Tuning an antibody against a bacterial nucleotidyltransferase domain

The starting design is an antibody Fv set against a bacterial polymerase beta nucleotidyltransferase domain-containing protein. Its heavy chain (HC) and light chain (LC) are numbered sequentially, not by an antibody scheme.

Target: MTHLDKEAIKKDVVRCLAGAKEIRRIVVFGSFLTADAPNDIDVAVFQESKAPYLELAMKYRKMLRPVYRKIAVDVIPVRPEPEQTSFLGEIEAGEVVYER

Starting design: VH: EVKLDETGGGLVQPGRPMKLSCVASGFTFGAHPVNWVRQSPEKGLEWVAQIRDDFFNYETYYSDSVKGRFTISRDDSKSSVYLQMNNLRAEDMGIYYCTSRSNLVFYWGQGTLVTVSA VL: DVVMTQTPLSLPVSLGDQASISCRSSQSLLDGRGFNFLHWYLQKPGQSPKLLIYKTSYRASGVPDRFSGSGSGTDFTLKISRVEAEDLGVYFCSQSSYYNITFGGGTKLEIK

Modelled complex:
């Protein structure tokens, strides 16, 4: 298996999402950070849009097309509103690759 | 290296206030929620309060046992989180830890002891 | 609040024995993406808790493979296949599936 350049992939994620002005923070989390040869990259996109979740998820997946030519991408839009049940624990332990 | 360092504990009389501080280094502290957790022989580990980061408008959450008496706050420019404890009671005694997470690692400070004595 | 019930409270063992610790939650810890945010810590005297297992079954960095976690929903188990002297101490389960984190009462693993 070819070694993946994790740093290059993280930079590509940020570059591809640069056009979405609603984005405040991008976090890479999950096994991508810990595995030597990860199968996918999990990307949480912290953003302030009022658009529905599915619409945002599809928008960001489309913007990330160059990345998923290299590795499978799972993208999760995150809103500023509190949540009672949350997978944010894993996201909160992730690597912040962009913040404004 | 991520480090969390709690200070401000000590001896306090019932009904009096005390303020704890937690200083973080080695990560983007402002992008993470921070919790206070206390430990006593009688009750074990007990969550006290949480403060979220700027993206979540610094939302705060409190356990029922401290609600109205304790206030959690943060100053991201100093990589610090605080716990203002008012009207302290005997049941508030214990070792207070601040905890946070980065990259799947849960970080705990070494704790600061709060003793409430009549 | 989610109540975490941990059994046994004390677990005397001989070195080399298998040990098993149970943790039960009053509410399901399974989230909408299929994760159970159930964690296991070991606390040695005079130290703060140290993470052993996160998200039910993932070992933290540096944790030996004799530690394993399993379970889902409300019932979770920590197993130690061959207890060593360095494993002695108090084990806690904890949930972070909800913002108000809660902990089990602890299990003291000690030499009988």
């Amino acid at each position: 298996m070819t070694h993946l350049d994790k740093e290059a992939i993280k930079k590509d994620v940020v570059r591809c999402l640069a056009g979405a002005k609603e984005i405040r923070r991008i976090v890479v989390f999950g096994s991508f950070l810990t595995a030597d040869a990860p199968n996918d990259i999990d990307v949480a996109v912290f953003q302030e849009s009022k658009a529905p979740y599915l619409e945002l998820a599809m928008k960001y997946r489309k913007m990330l097309r160059p990345v998923y030519r290299k590795i499978a991408v799972d993208v999760i839009p995150v809103r500023p509103e509190p949540e009672q049940t949350s997978f944010l624990g894993e996201i909160e332990a992730g690597e912040v690759v962009y913040e404004r | 290296e991520v480090k969390l360092d709690e200070t401000g504990g000590g001896l306090v009389q019932p009904g009096r206030p005390m303020k704890l501080s937690c200083v973080a280094s080695g990560f983007t502290f402002g992008a993470h929620p921070v919790n206070w957790v206390r430990q006593s022989p009688e009750k074990g580990l007990e969550w006290v309060a949480q403060i979220r980061d700027d993206f979540f408008n610094y939302e705060t959450y409190y356990s029922d046992s401290v609600k109205g008496r304790f206030t959690i706050s943060r100053d991201d420019s100093k990589s610090s989180v605080y716990l203002q404890m008012n009207n302290l009671r005997a049941e508030d005694m214990g070792i207070y830890y601040c905890t946070s997470r980065s990259n799947l690692v849960f970080y705990w400070g070494q704790g600061t002891l709060v003793t409430v004595s009549a | 609040d989610v109540v975490m019930t941990q059994t046994p409270l004390s677990l005397p063992v001989s070195l080399g024995d298998q040990a098993s610790i149970s943790c039960r939650s009053s509410q399901s810890l399974l989230d909408g993406r299929g994760f159970n945010f159930l964690h296991w810590y070991l606390q040695k005297p005079g130290q703060s808790p140290k993470l052993l297992i996160y998200k039910t079954s993932y070992r933290a960095s540096g944790v030996p493979d004799r530690f394993s976690g399993s379970g889902s929903g409300t019932d979770f188990t920590l197993k130690i296949s061959r207890v060593e002297a360095e494993d002695l101490g108090v084990y806690f389960c904890s949930q972070s599936s909800y913002y108000n984190i809660t902990f089990g009462g602890g299990t003291k693993l000690e030499i009988k």

HC CDR-H2 lays F55 and F56 across target F46, V78 and P80, while HC R52, D53 and D54 form salt bridges with target E92, R25 and R24, respectively. CDR-H3 and the LC meet the target helix running from S86 to A93, and LC R33 pairs with target D74.

Every structure and binding change here is a computational prediction, not an observation. Each variant is compared with the baseline, the best design so far.

Problem: What does LC Y58N do at a CDR-L2 position with no lasting target contact?

Solution: It is predicted to be harmless but no improvement. Asparagine makes no lasting contact either, which probably explains the tie, and the baseline stays.

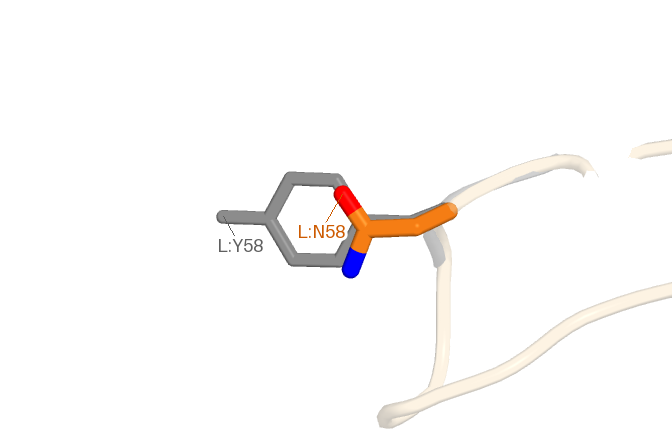
LC Y58N, with no target residue near enough to draw; close-ups show old side chains in gray, new ones in orange and target residues in blue. The close-ups each come from a single predicted structure, whose polar contacts are dashed; the discussion ignores those that don't recur across predictions.

Problem: How do HC T28I, P33R and R101E fare together? T28 is clear of the target, P33 rests on target E92, and R101 on target A93.

Solution: The calculation disfavors them and finds no reliable pose, so they are dropped. Glutamate near target E92 may be repelled, but that substitution is not isolated.

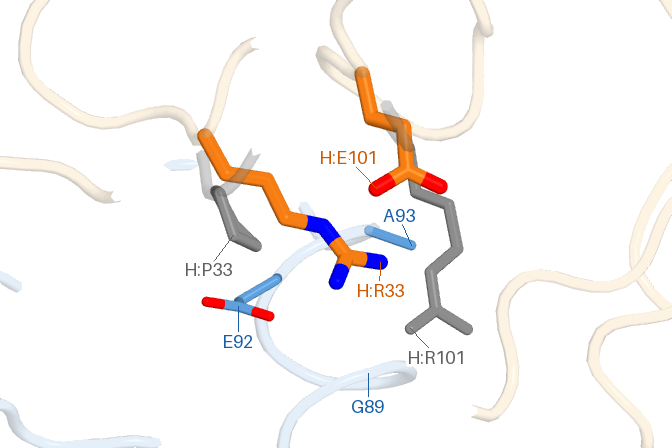
HC R101E and P33R with target G89, E92 and A93.

Problem: What about HC L104G with LC D31N and F37L? L104 touches target A93 and shares a backbone hydrogen bond with it, D31 grazes target S86 and F87, and F37 leans on target E90.

Solution: Predicted binding hardly changes, and the baseline stands. G104 keeps the backbone bond but loses the packing, N31 hydrogen-bonds to target E90, and L37 meets target G89 and E90. Gains and losses may cancel.

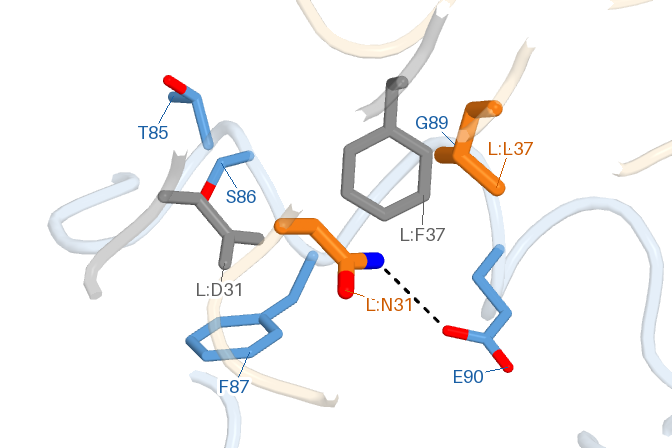
LC F37L and D31N with target S86, F87, G89 and E90.

Problem: What follows from HC D53T and F55I with LC F37L and S97R? D53 pairs with target R25, F55 covers the patch around target F46, F37 contacts target E90, and S97 bonds to target S86 through the backbone.

Solution: This set is expected to hurt and is left behind. No dependable pose emerges. Removing a salt bridge and a broad aromatic contact could each contribute.

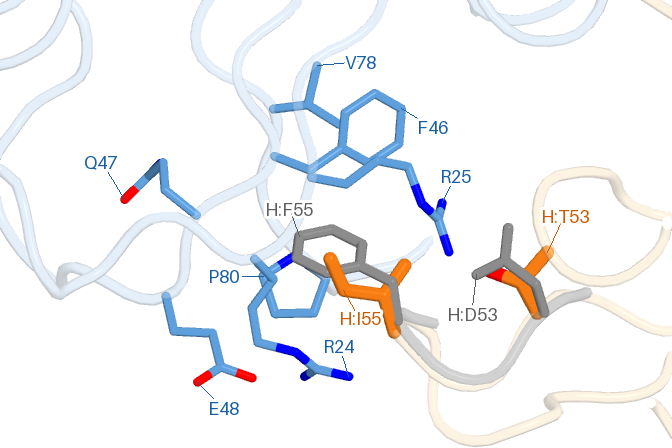
HC F55I and D53T with target R24, R25, F46, V78 and P80.

Problem: How does the model treat HC F56Y and R101G with LC D31I and Y98L? F56 sits against target F46, V78, P80 and L88, and R101 against target A93. D31 brushes target S86 and F87, and Y98 target Q84 and T85.

Solution: The variant is predicted to weaken binding and is discarded. Its placement is uncertain, so the cause is open, though a hydroxyl may suit F56's greasy surroundings poorly.

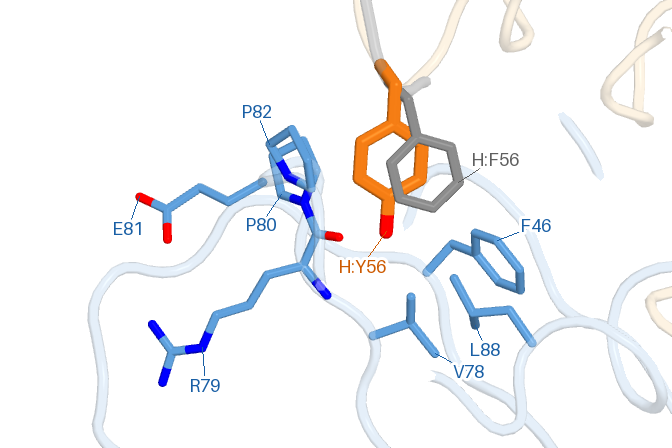
HC F56Y with target F46, V78, P80 and L88.

Problem: What happens with HC L104I and LC D31H and F35N? L104 has its packing and backbone bond at target A93, D31 skims target S86 and F87, and F35 skims target E90.

Solution: The calculation favors this variant, and all three substitutions enter the baseline. H31 settles against target S86 and F87, and N35 hydrogen-bonds to target E90, although I104 only grazes target A93. Removing a negative charge and adding a donor near a glutamate plausibly helps, but the credit cannot be divided.

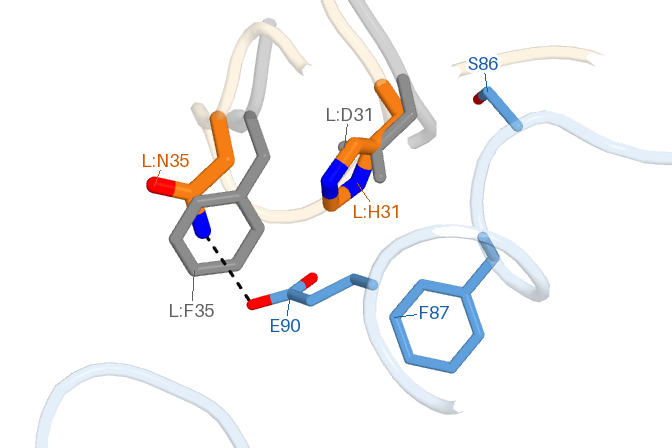
LC D31H and F35N with target S86, F87 and E90.

Problem: What comes of HC H32M and F55Y with LC R33N and Y54H? H32 lightly touches target E92 and V96, F55 covers the target F46 patch, R33 pairs with target D42 and D74, and framework Y54 makes no lasting contact.

Solution: They are predicted to be very harmful, and none is kept. The model cannot place the variant reliably. Losing R33's salt bridges or adding a hydroxyl to F55 might be responsible.

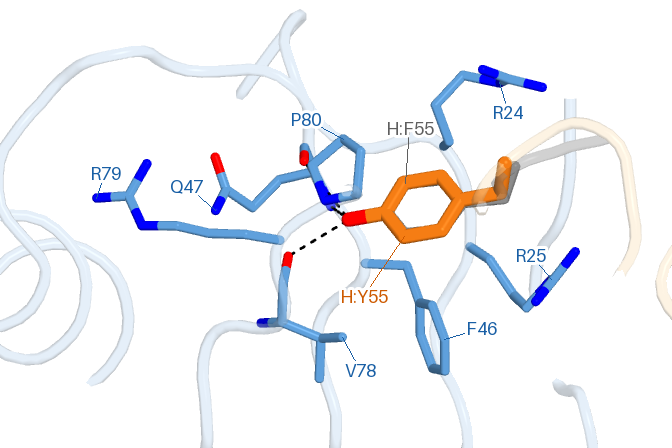
HC F55Y with target R24, F46, V78 and P80.

Problem: And HC F55Y with LC R33P, Y54G and S97R? F55, R33 and Y54 start as just described, while S97 brushes target T85 and S86.

Solution: Strongly disfavored by the calculation, this variant also lacks a trustworthy pose and is dropped. It changes the same F55, R33 and Y54 as the previous one, so their effects remain entangled.

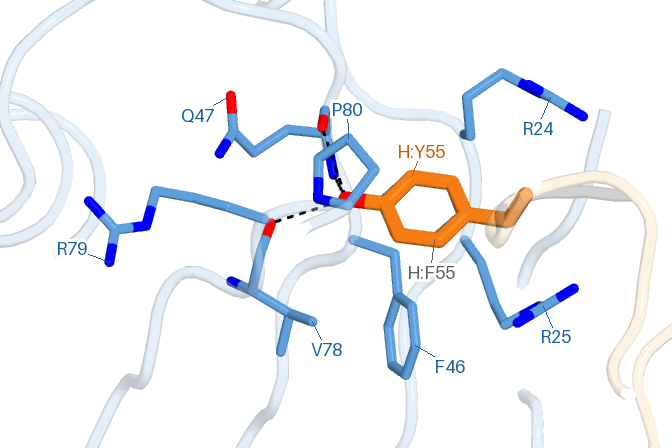
HC F55Y with target R25, F46, Q47 and P80.

Problem: Where do HC R101P and LC G32S, F37L and S97T lead? In this baseline R101 forms a salt bridge with target E92, G32 has no steady partner, F37 lies on target E90 and A93, and S97 brushes target T85 and S86.

Solution: Together they are predicted to strengthen binding and become the baseline. P101 only grazes target E92, and S32 still lacks a steady partner. L37 contacts target S86, and T97 makes a backbone hydrogen bond to it. Proline may stiffen CDR-H3 enough to offset the lost salt bridge, though the contacts cannot show this.

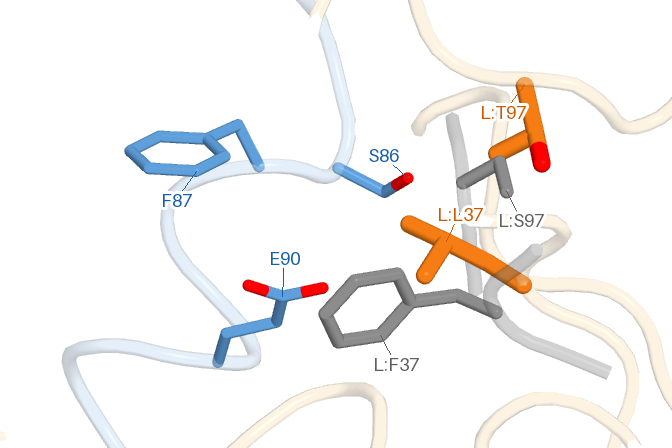
LC F37L and S97T with target S86, F87 and E90.

Problem: What does HC P101D do alone, replacing a proline that just reaches target E92?

Solution: It is expected to hurt badly, so proline stays. No convincing pose is found. Aspartate probably repels target E92 while giving up proline's rigidity.

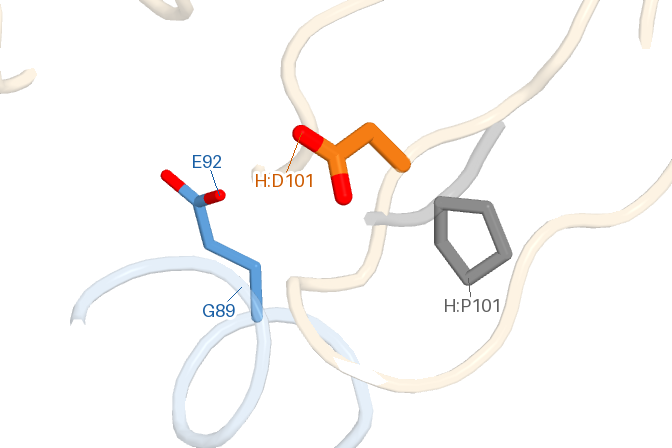
HC P101D with target G89 and E92.

Problem: How about HC H32K, P101I and N103Q? H32 hydrogen-bonds to the target E92 backbone, P101 grazes that residue, and N103 has no lasting contact.

Solution: The calculation disfavors the trio, leaving the baseline unchanged. K32 bonds to the backbone of target E92 and G94, I101 meets target A93, and Q103 skims target A93 to E95. HC I104 gains a backbone bond to target A93, but HC S102 loses its packing on target E92 and A93. These mixed changes do not clearly explain the result.

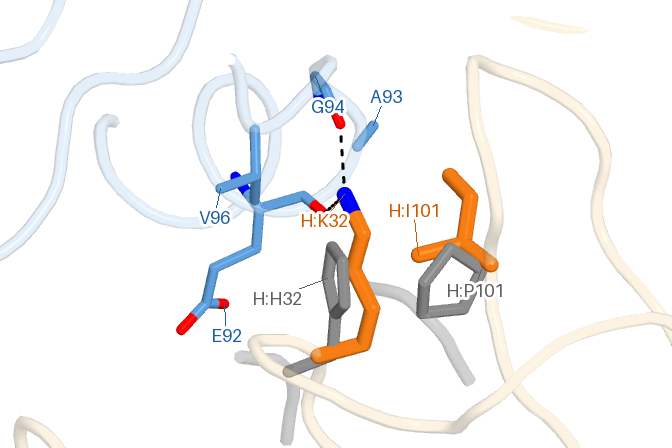
HC H32K and P101I with target E92, A93, G94 and V96.

Problem: What is the effect of HC A31K, D53E, S102Y and I104Y? A31 rests on target R25, and D53 pairs with it while lying near target E92. S102 bonds to the target G89 backbone and touches target E92 and A93, and I104 contacts target G89 and E90.

Solution: Predicted binding weakens sharply, and the set is discarded. E53 keeps the salt bridge, and K31 gains contacts, including target E99, but approaches the like-charged target R24. Y102 loses its hold on the target, and Y104 lies against target L33. Repulsion and excess bulk beside the helix are plausible causes.

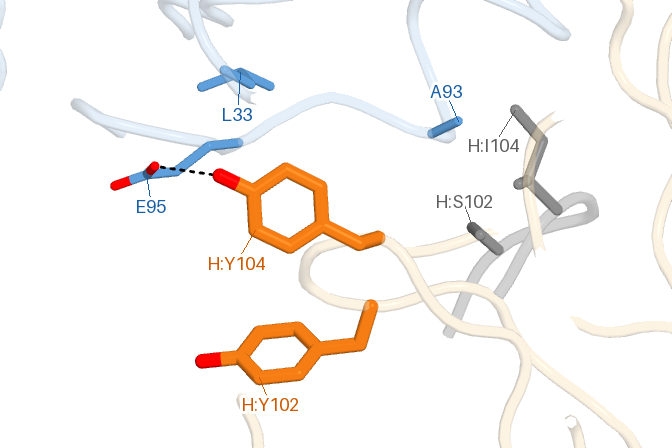
HC I104Y and S102Y with target L33, A93 and E95.

Problem: What does HC R52N do to a position that forms a salt bridge with target E92?

Solution: This single substitution is predicted to be very harmful, and arginine remains. The pose becomes uncertain, likely because short, neutral asparagine cannot replace the charge pair.

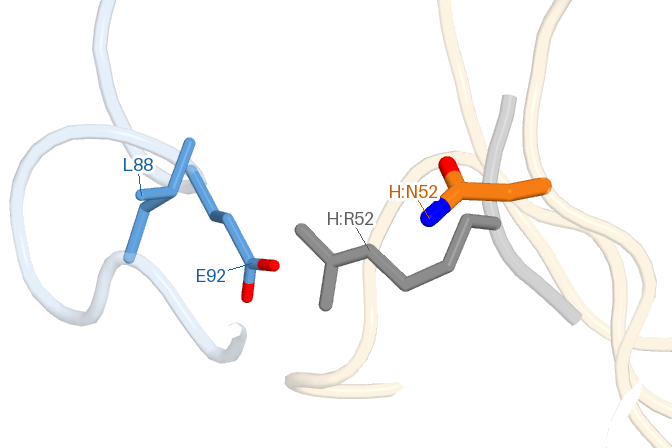
HC R52N with target L88 and E92.

Problem: What about HC F55V alone? The phenylalanine spans target R24, F46, Q47, V78, R79 and P80.

Solution: The calculation strongly disfavors valine and offers no reliable pose, so F55 stays. Valine is hydrophobic too, but presumably cannot cover this patch as a flat ring does.

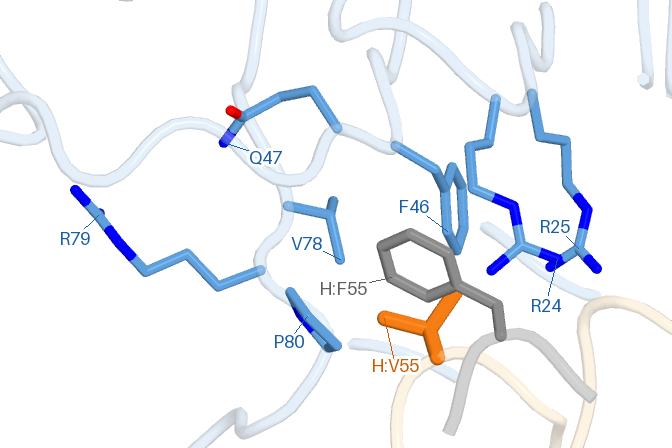
HC F55V with target R24, F46, V78 and P80.

Problem: How do HC G30T, A31T and F55L fare with LC Y99W? G30 grazes target R25, A31 rests on it, F55 covers the target F46 patch, and Y99 brushes target Q84.

Solution: They are expected to hurt greatly and are not adopted. The pose shifts: T30 loses contact, T31 meets target R25 and E99, and W99 rests on target Q84. L55 touches target R24, R25, F46 and P80, but neither it nor HC F56 holds target V78, and HC D54 loses its salt bridge to target R24. A poorly seated CDR-H2 may outweigh the added contacts.

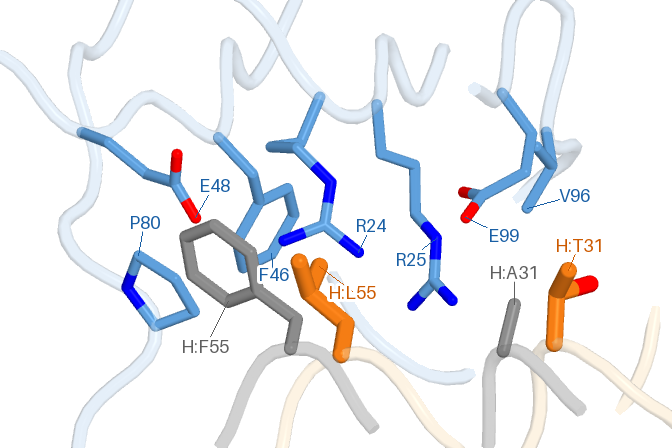
HC F55L and A31T with target R24, R25, F46, P80 and E99.

Problem: What happens with HC I104L, which returns the starting residue where isoleucine contacts target G89 and E90?

Solution: It is predicted to help and joins the baseline. L104 rests against target L33, both it and HC N103 form backbone bonds with target A93, and HC P101 settles on target E92 and A93. HC S102 loses its packing on that pair. Leucine branches farther from the backbone than isoleucine, which may let the loop seat better. The earlier gain alongside L104I therefore probably came from the LC substitutions.

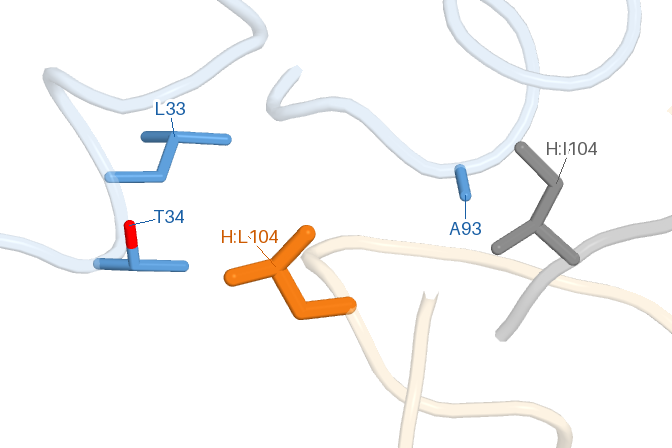
HC I104L with target L33, T34 and A93.

That variant is the best overall, with HC R101P and LC D31H, G32S, F35N, F37L and S97T. The calculation strongly favors it over the start, with moderate confidence in its interface.

Final design: VH: EVKLDETGGGLVQPGRPMKLSCVASGFTFGAHPVNWVRQSPEKGLEWVAQIRDDFFNYETYYSDSVKGRFTISRDDSKSSVYLQMNNLRAEDMGIYYCTSPSNLVFYWGQGTLVTVSA VL: DVVMTQTPLSLPVSLGDQASISCRSSQSLLHSRGNNLLHWYLQKPGQSPKLLIYKTSYRASGVPDRFSGSGSGTDFTLKISRVEAEDLGVYFCSQSTYYNITFGGGTKLEIK

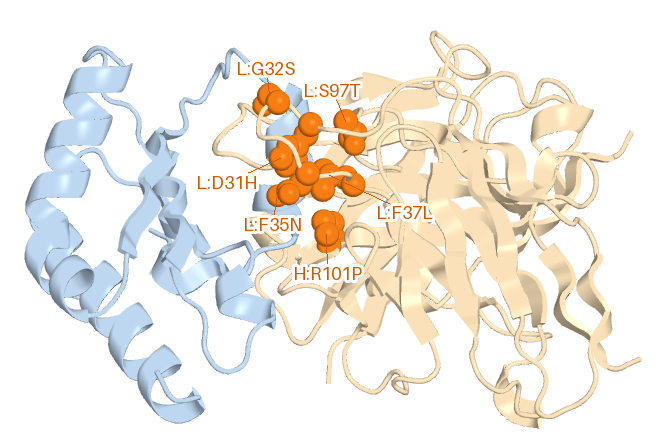
The final complex, with the target in pale blue, the binder in pale orange and side chains that differ from the start as orange spheres.

The predictions favor phenylalanines at HC 55 and 56 over target F46, V78 and P80, and arginine at HC 52 opposite target E92. The evidence is strongest for F55 and R52, each tested alone. The best design also keeps HC D53 and D54 against target R25 and R24, and LC R33 against target D74, though their individual worth is untested.

Along the helix, the model prefers proline at HC 101 and leucine at HC 104, with CDR-H3 bonding to the target A93 backbone. Target E90 appears to suit polar or positive partners, here LC H31, N35 and K55. The predictions argue against an acid at HC 101, a smaller side chain at HC 55 and, less certainly, tyrosines at HC 55, 56, 102 and 104.